The surface this binder covers spans helices, strands and neighbouring loops of a DUF6876 domain-containing protein from Acetobacter orientalis, and it mixes aromatic and aliphatic side chains with acidic ones. The binder is a helical miniprotein of 87 residues. All structures and outcomes here are computed, and none has been checked by experiment.

Target sequence: MIKLNELAQYTGSEHFYLYNGNLVLTDGIRYLMDNGCAWLIDIIVSVRGLPAIQAEDFEAWTLTVDLETHTAKVIATDGDKGDGAVTLYRQNIEYTDCPVKELKLYVSREGHRKTIMLNSEY

Starting binder: MERIRRKIEGKFPEAPELSREHLREVLREARKILEEGFELEEAFDLALKYYPGFAESIAQAKNEERARKFVRSAAKILVEIYERYLQ

At the start, the binder's helix 4 lies against target W39, D42 and I43, and its helix 5 runs from target Y95 past Q91 to S46 and L50. A binder loop reaches target Y19. Each round makes one or more replacements in the parent sequence, the best design so far, and is judged against it.

Round 1 tries I81S, and predicted affinity is lower. The isoleucine in helix 5 rests against target S46, V47 and Y89, whereas serine reaches only Y89. Binder Y82 also loses its hydrogen bond to target S46. A small polar side chain probably leaves this largely nonpolar patch underfilled, and I81 stays.

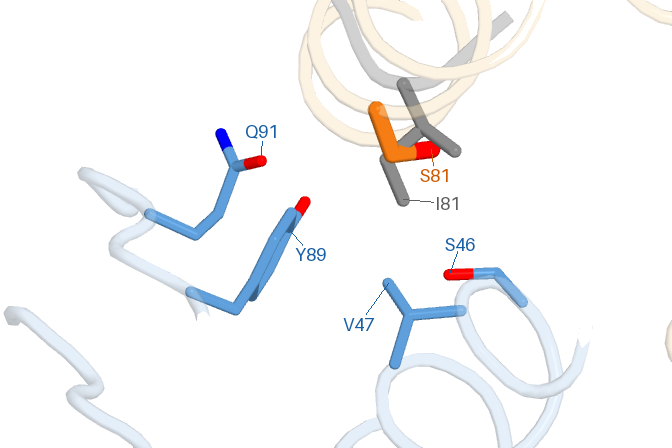
I81S beside target S46, V47, Y89 and Q91, with the old side chain gray, the new one orange and target residues blue. These views use one predicted model apiece and draw its polar contacts as dashes; the text follows the consensus of the predictions, so the two can differ.

With R66K in round 2, the design ranks about the same. Lysine lies against target Y95 as arginine does, so either long, positive side chain seems to suit that ring. The parent sequence keeps R66.

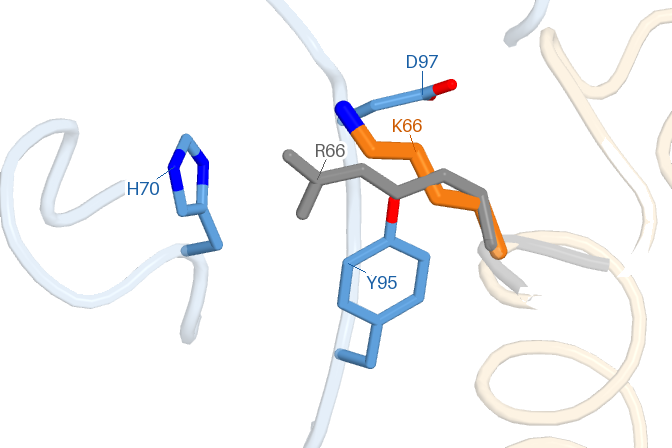
R66K with target H70, Y95 and D97.

Round 3 introduces E2R, and the design is predicted to bind better. Neither residue at this helix 1 position makes steady contact with the target. Elsewhere, binder R84 settles against target Y89, while binder F12 and A15 lose contacts with target R30 and Y19. These changes do not clearly explain the gain, which may be indirect. E2R enters the parent sequence.

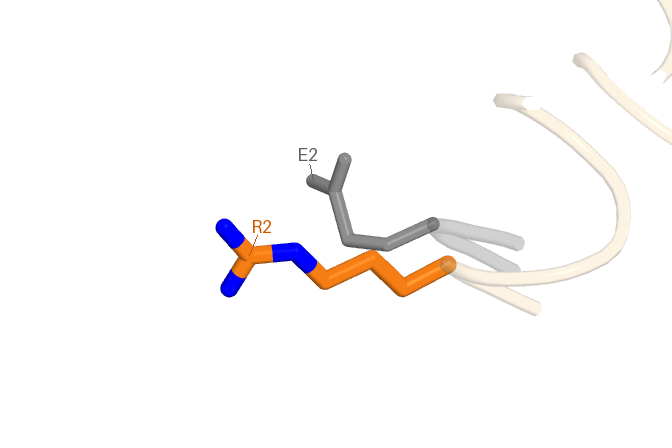
E2R, with no target residue near enough to draw.

Round 4 combines K69G, F70Y and S73Y, and the design ranks far lower. In the parent sequence all three positions touch target Y95, and S73 hydrogen-bonds to the target backbone at E94 and Y95. The variant cannot be placed reliably. Tyrosine may be too bulky for the serine's close approach, and glycine may loosen helix 5, but the effects cannot be separated. The set is discarded.

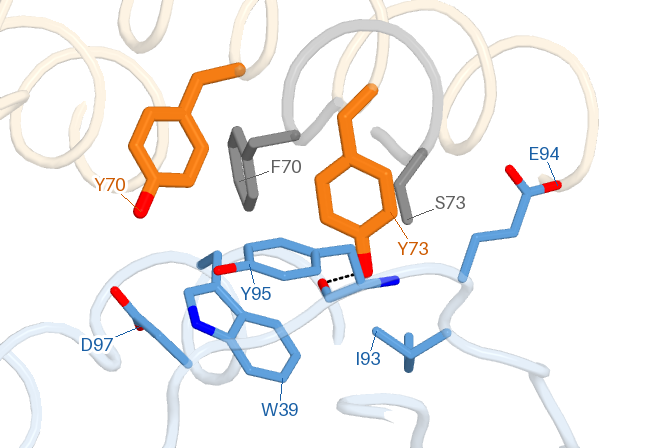
S73Y and F70Y with target W39, I93, E94, Y95 and D97.

S57A, Q60E, K69H and E80R make up round 5, and predicted affinity is much lower. No dependable pose emerges. Beforehand, binder S57 and Q60 only graze the target near G36, K69 leans on target Y95, and E80 hydrogen-bonds to target Q91. Reversing the charge at position 80 could disturb that bond, though any of the four may contribute. None is kept.

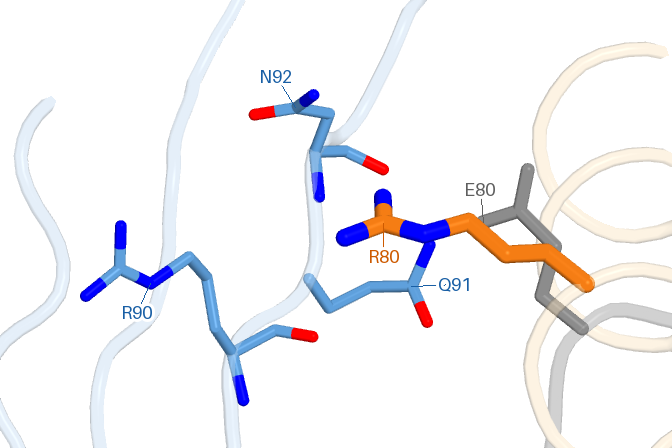
E80R laid onto the parent sequence's pose, with target R90, Q91 and N92.

Round 6 brings A15V, R66S, F70K and I77T, and the modelled interaction gets weaker. Binder K70 gives up the phenylalanine's contact with target W39 but forms a salt bridge to target D97, and S66 hydrogen-bonds to target Y95. T77 keeps target I43 and Q91 but loses I93, while V15 only skims the surface. The pose shifts, and the new polar bonds may not repay the loss of nonpolar surface. The parent sequence stands.

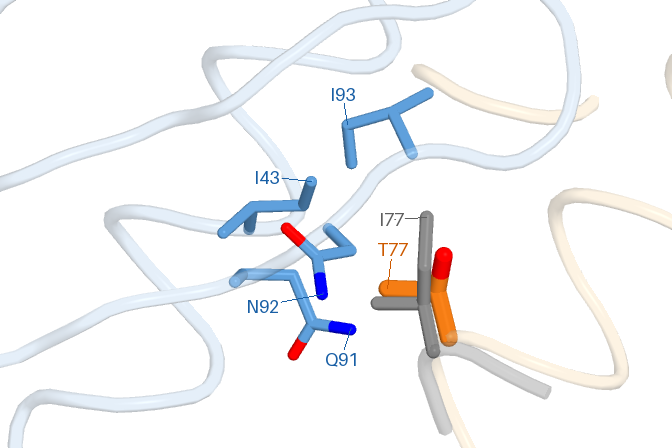
I77T with target I43, Q91, N92 and I93.

In round 7, F54D, K69L and L78I give what is expected to be a much weaker binder. The F54 ring in helix 4 lies against target W39, D42 and I43. Aspartate keeps the backbone hydrogen bond to D42, but loses the ring's contacts and puts a negative charge beside that acidic residue. This is the likeliest cause, since L69 still meets target Y95 and position 78 loses only a faint contact with target S46. All three are dropped.

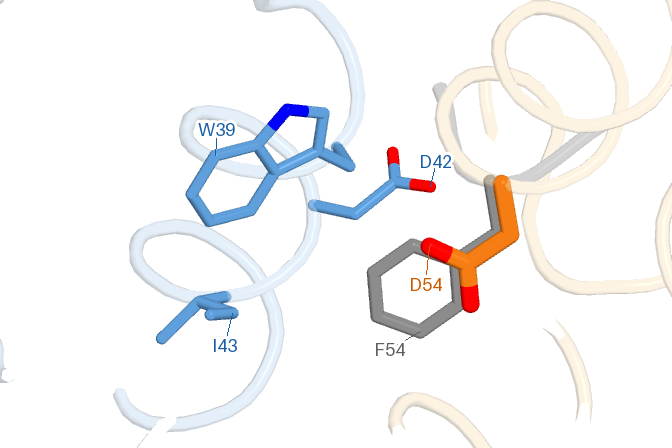
F54D with target W39, D42 and I43.

Round 8 tests F54W, Q60K, R66L and I77L, and the design is predicted to bind worse. Binder W54 retains target W39 and D42 but misses I43, and L77 no longer reaches target I93. L66 stays on target Y95, while K60 has no steady partner. The pose moves, and binder S73 stops resting against Y95. Shape may matter here as much as hydrophobicity, although no replacement is isolated. The variant is set aside.

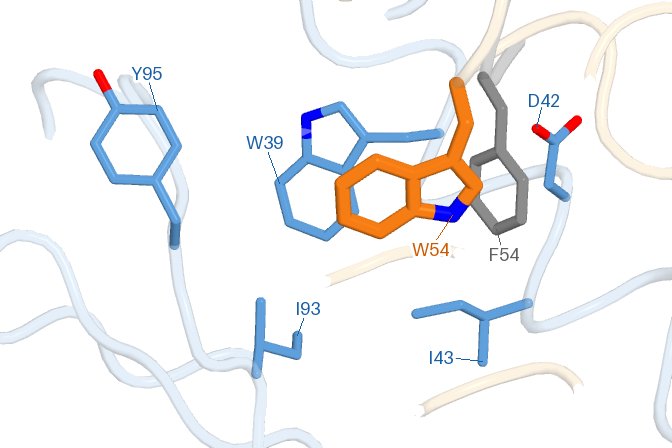
F54W with target W39, D42, I43, I93 and Y95.

Round 9 applies S73I, I77Y, E80S and Y82N along helix 5, and the design ranks far lower. The model finds no trustworthy placement. Isoleucine cannot make the side-chain hydrogen bonds available to S73, tyrosine may crowd the space by target I43 and Q91, and S80 is probably too short to reach Q91. Binder Y82 has only a light contact with target S46 to lose. Nothing carries forward.

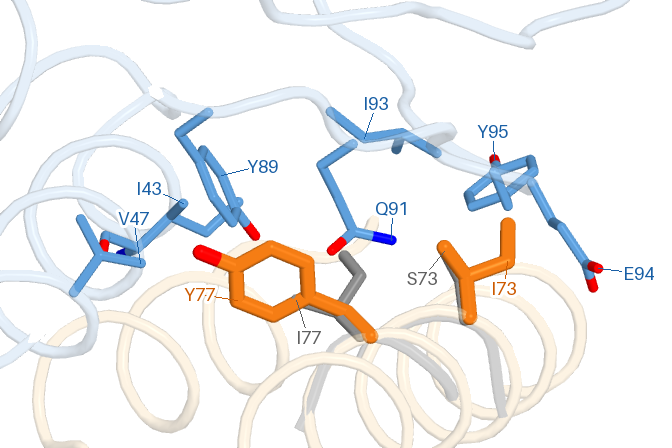
S73I and I77Y laid onto the parent sequence's pose, with target I43, V47, Y89, Q91, I93, E94 and Y95.

Round 10 makes the single replacement K69A, and predicted affinity is essentially unchanged. Alanine still touches target Y95, which suggests that the lysine's length and charge add little. The binder loop gains contacts with target Y19, to no clear benefit, and K69 remains.

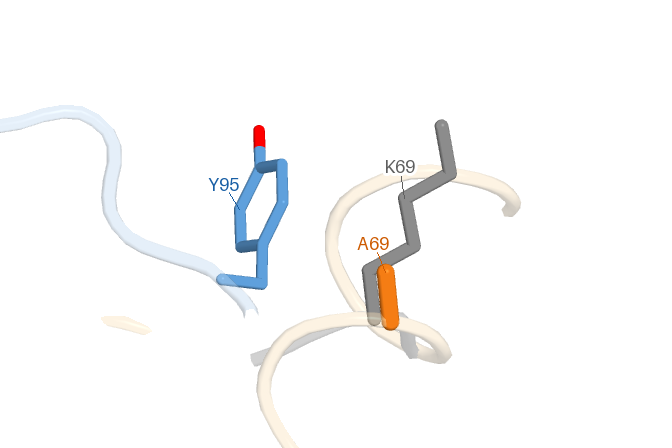
K69A next to target Y95.

With P52A, F54L and R84Q in round 11, the modelled interaction gets much weaker. The complex has no reliable pose. In the parent sequence, P52 brushes target Y19 and D42, R84 lies against target L50 and Y89, and F54 covers target W39 and I43. Leucine may be a poor substitute for the flat ring, but the other replacements could share the blame. These are not kept.

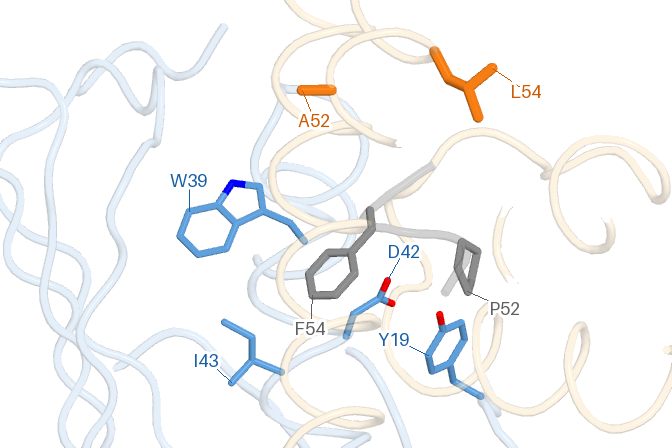
F54L and P52A laid onto the parent sequence's pose, with target Y19, W39, D42 and I43.

Round 12 tries Q60A, which ranks level with the parent sequence. The glutamine's slight contact with target G36 disappears, the pose shifts, and binder F12 regains target R30. The Q60 side chain appears to contribute little, but it stays for lack of any gain.

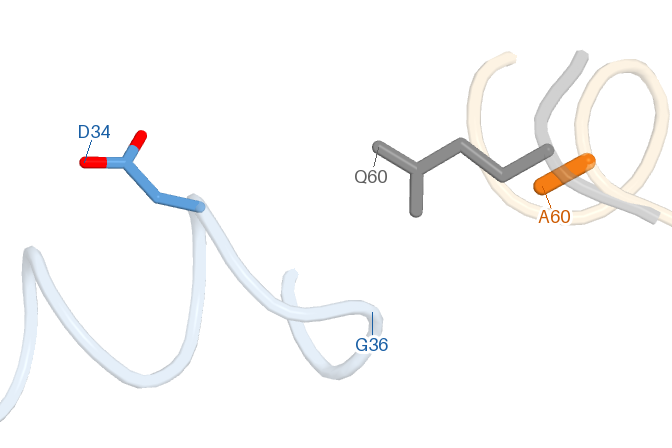
Q60A near target D34 and G36.

Round 13 joins F12Y, L46R, F70I and L78Y, and the result is expected to be a stronger binder. Where L78 hardly reaches target S46, Y78 rests against it and hydrogen-bonds to both S46 and the backbone of target D42. Binder Y12 loses target Y19, keeps M33 and adds hydrogen bonds to D34. I70 holds target Y95 without W39, and binder R46 makes no steady contact. The tyrosines plausibly help by pairing a ring with a hydroxyl, though neither is tested alone. All four join the parent sequence.

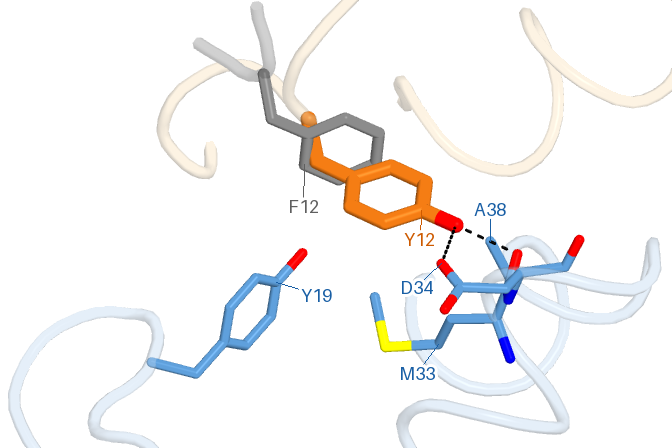
F12Y with target Y19, M33, D34 and A38.

K49E, in round 14, leaves predicted affinity about where it is. This helix 3 position has no steady target contact with either charge. Binder Y78 loses its bond to the target D42 backbone, so that bond may not be essential. K49 is retained.

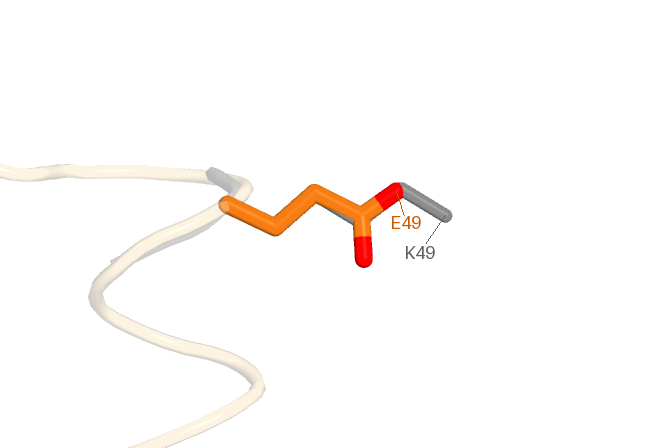
K49E, with no target residue close enough to show.

Round 15 combines E14P, L23A and I77V, and predicted affinity is higher. Binder E14 has no steady contact, but P14 and its neighbour A15 make backbone hydrogen bonds to target Y19, while binder P13 and P16 meet target A38 and D42. Proline may hold the loop in a shape that fits. Position 23 stays off the interface, and binder Y85 loses hydrogen bonds to the target backbone. V77 keeps target I43 and Q91 but not I93, so losing I93 need not explain the outcomes of rounds 6 and 8. The three are adopted together.

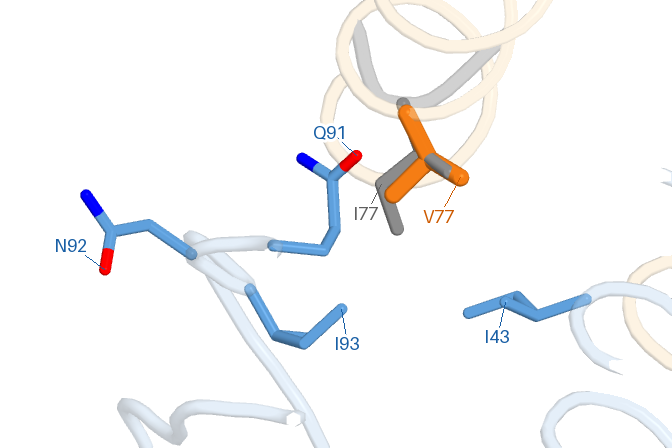
I77V with target I43, Q91, N92 and I93.

In round 16, Q60S, R66W and Y78T produce a design that is predicted to bind worse. Threonine loses all of the Y78 contacts with target D42 and S46. W66 touches target H70 and Y95, but cannot form the salt bridge that R66 now makes with target D97. S60 is out of contact. The pose shifts and the loop's bonds to target Y19 go too, so several losses may add up. The parent sequence is unchanged.

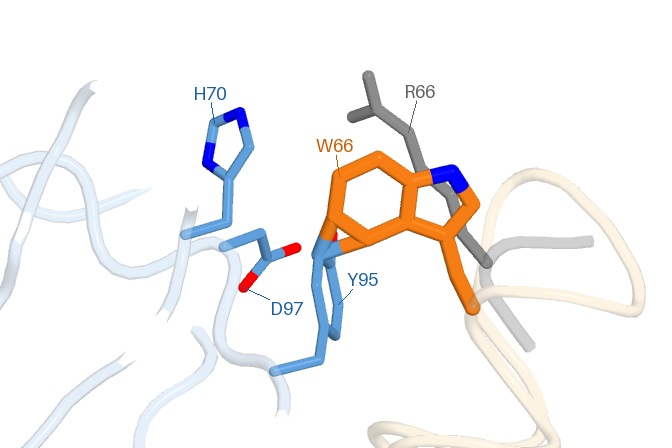
R66W with target H70, Y95 and D97.

Round 17 removes a hydroxyl with Y51F, and the modelled interaction gets weaker. Either ring only grazes target D42. The losses appear elsewhere: binder P14 and A15 no longer bond to target Y19, and binder L18 trades target V45 for R48. The hydroxyl may help position that loop from within the binder. Y51 stays.

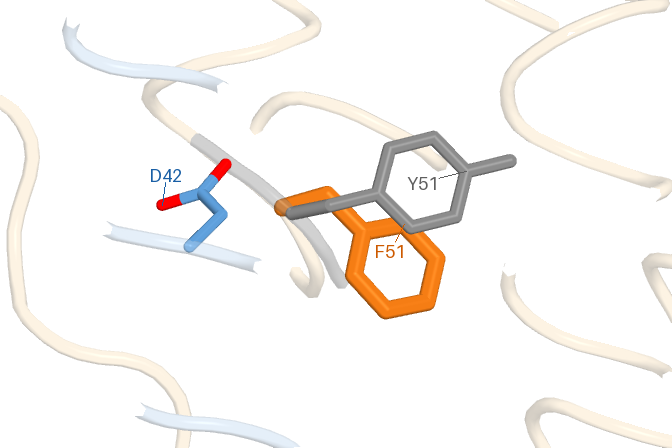
Y51F beside target D42.

Round 18 tries I70L, and the design is predicted to bind about equally well. Both side chains lie against target Y95, which seems indifferent to where they branch. The parent sequence keeps I70.

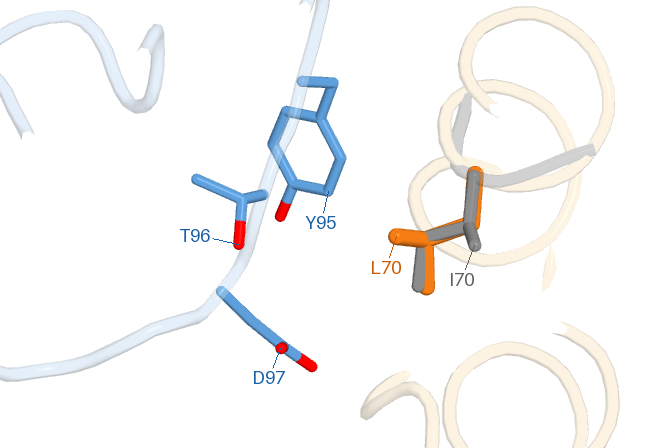
I70L with target Y95, T96 and D97.

Round 19 makes G53W, F54H, A61Y and I81V, and the design ranks far lower. Binder positions 53 and 54 lose the target altogether, including their backbone bonds to D42, and Y61 finds no partner. V81 retains target S46 but loses I43, V47 and Y89. The pose changes and the loop lets go of target Y19. A tryptophan in place of glycine may push helix 4 away, though the round cannot single it out. The set is dropped.

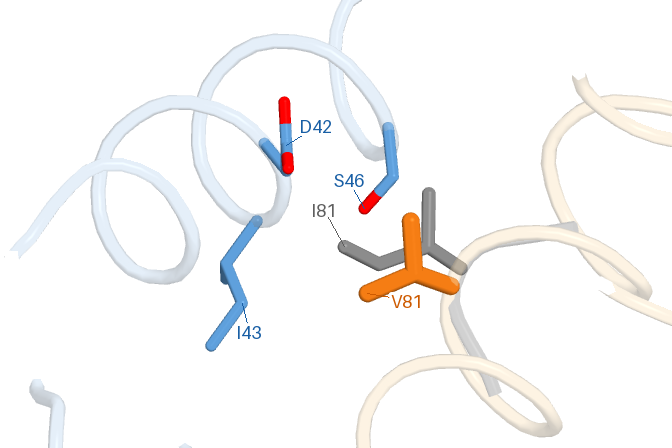
I81V with the old binder laid onto the new pose, and target D42, I43 and S46.

The best design is the one from round 15, which is predicted to bind far better than the start. It carries E2R, F12Y, E14P, L23A, L46R, F70I, I77V and L78Y, and its interface is modelled with confidence.

Final binder: MRRIRRKIEGKYPPAPELSREHAREVLREARKILEEGFELEEAFDRALKYYPGFAESIAQAKNEERARKIVRSAAKVYVEIYERYLQ

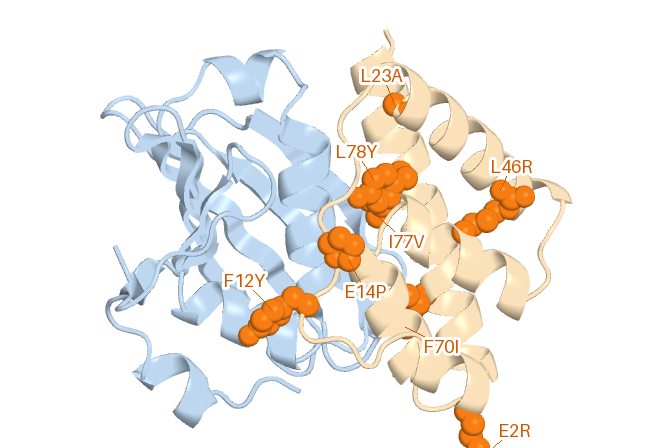
The whole final complex, with the target pale blue, the binder pale orange and side chains that differ from the start as orange spheres.

The predictions favor a binder that covers target W39 and I43 with phenylalanine at position 54, and keeps glycine at 53 so that its backbone can approach target D42. Along helix 5, they favor isoleucine at 81 for target V47 and Y89, a compact nonpolar residue at 77, and tyrosine at 78 for target S46. The best design also keeps S73 for the target backbone at E94 and Y95, K76 for target E94, and E80 for target Q91. Around target Y95 there is more freedom: arginine or lysine serves at 66, lysine or alanine at 69, and isoleucine or leucine at 70. At the other edge, the predictions favor tyrosine at 12 near target M33 and a proline-rich loop bonded to target Y19, apparently supported by binder Y51.

The clearest things to avoid are serine at 81 and removal of the Y51 hydroxyl, each of which lowers predicted affinity on its own. The predictions also disfavor replacing F54, especially with an acid beside target D42, and adding bulk at 53, 73 or 77, though those cautions come only from rounds with several replacements.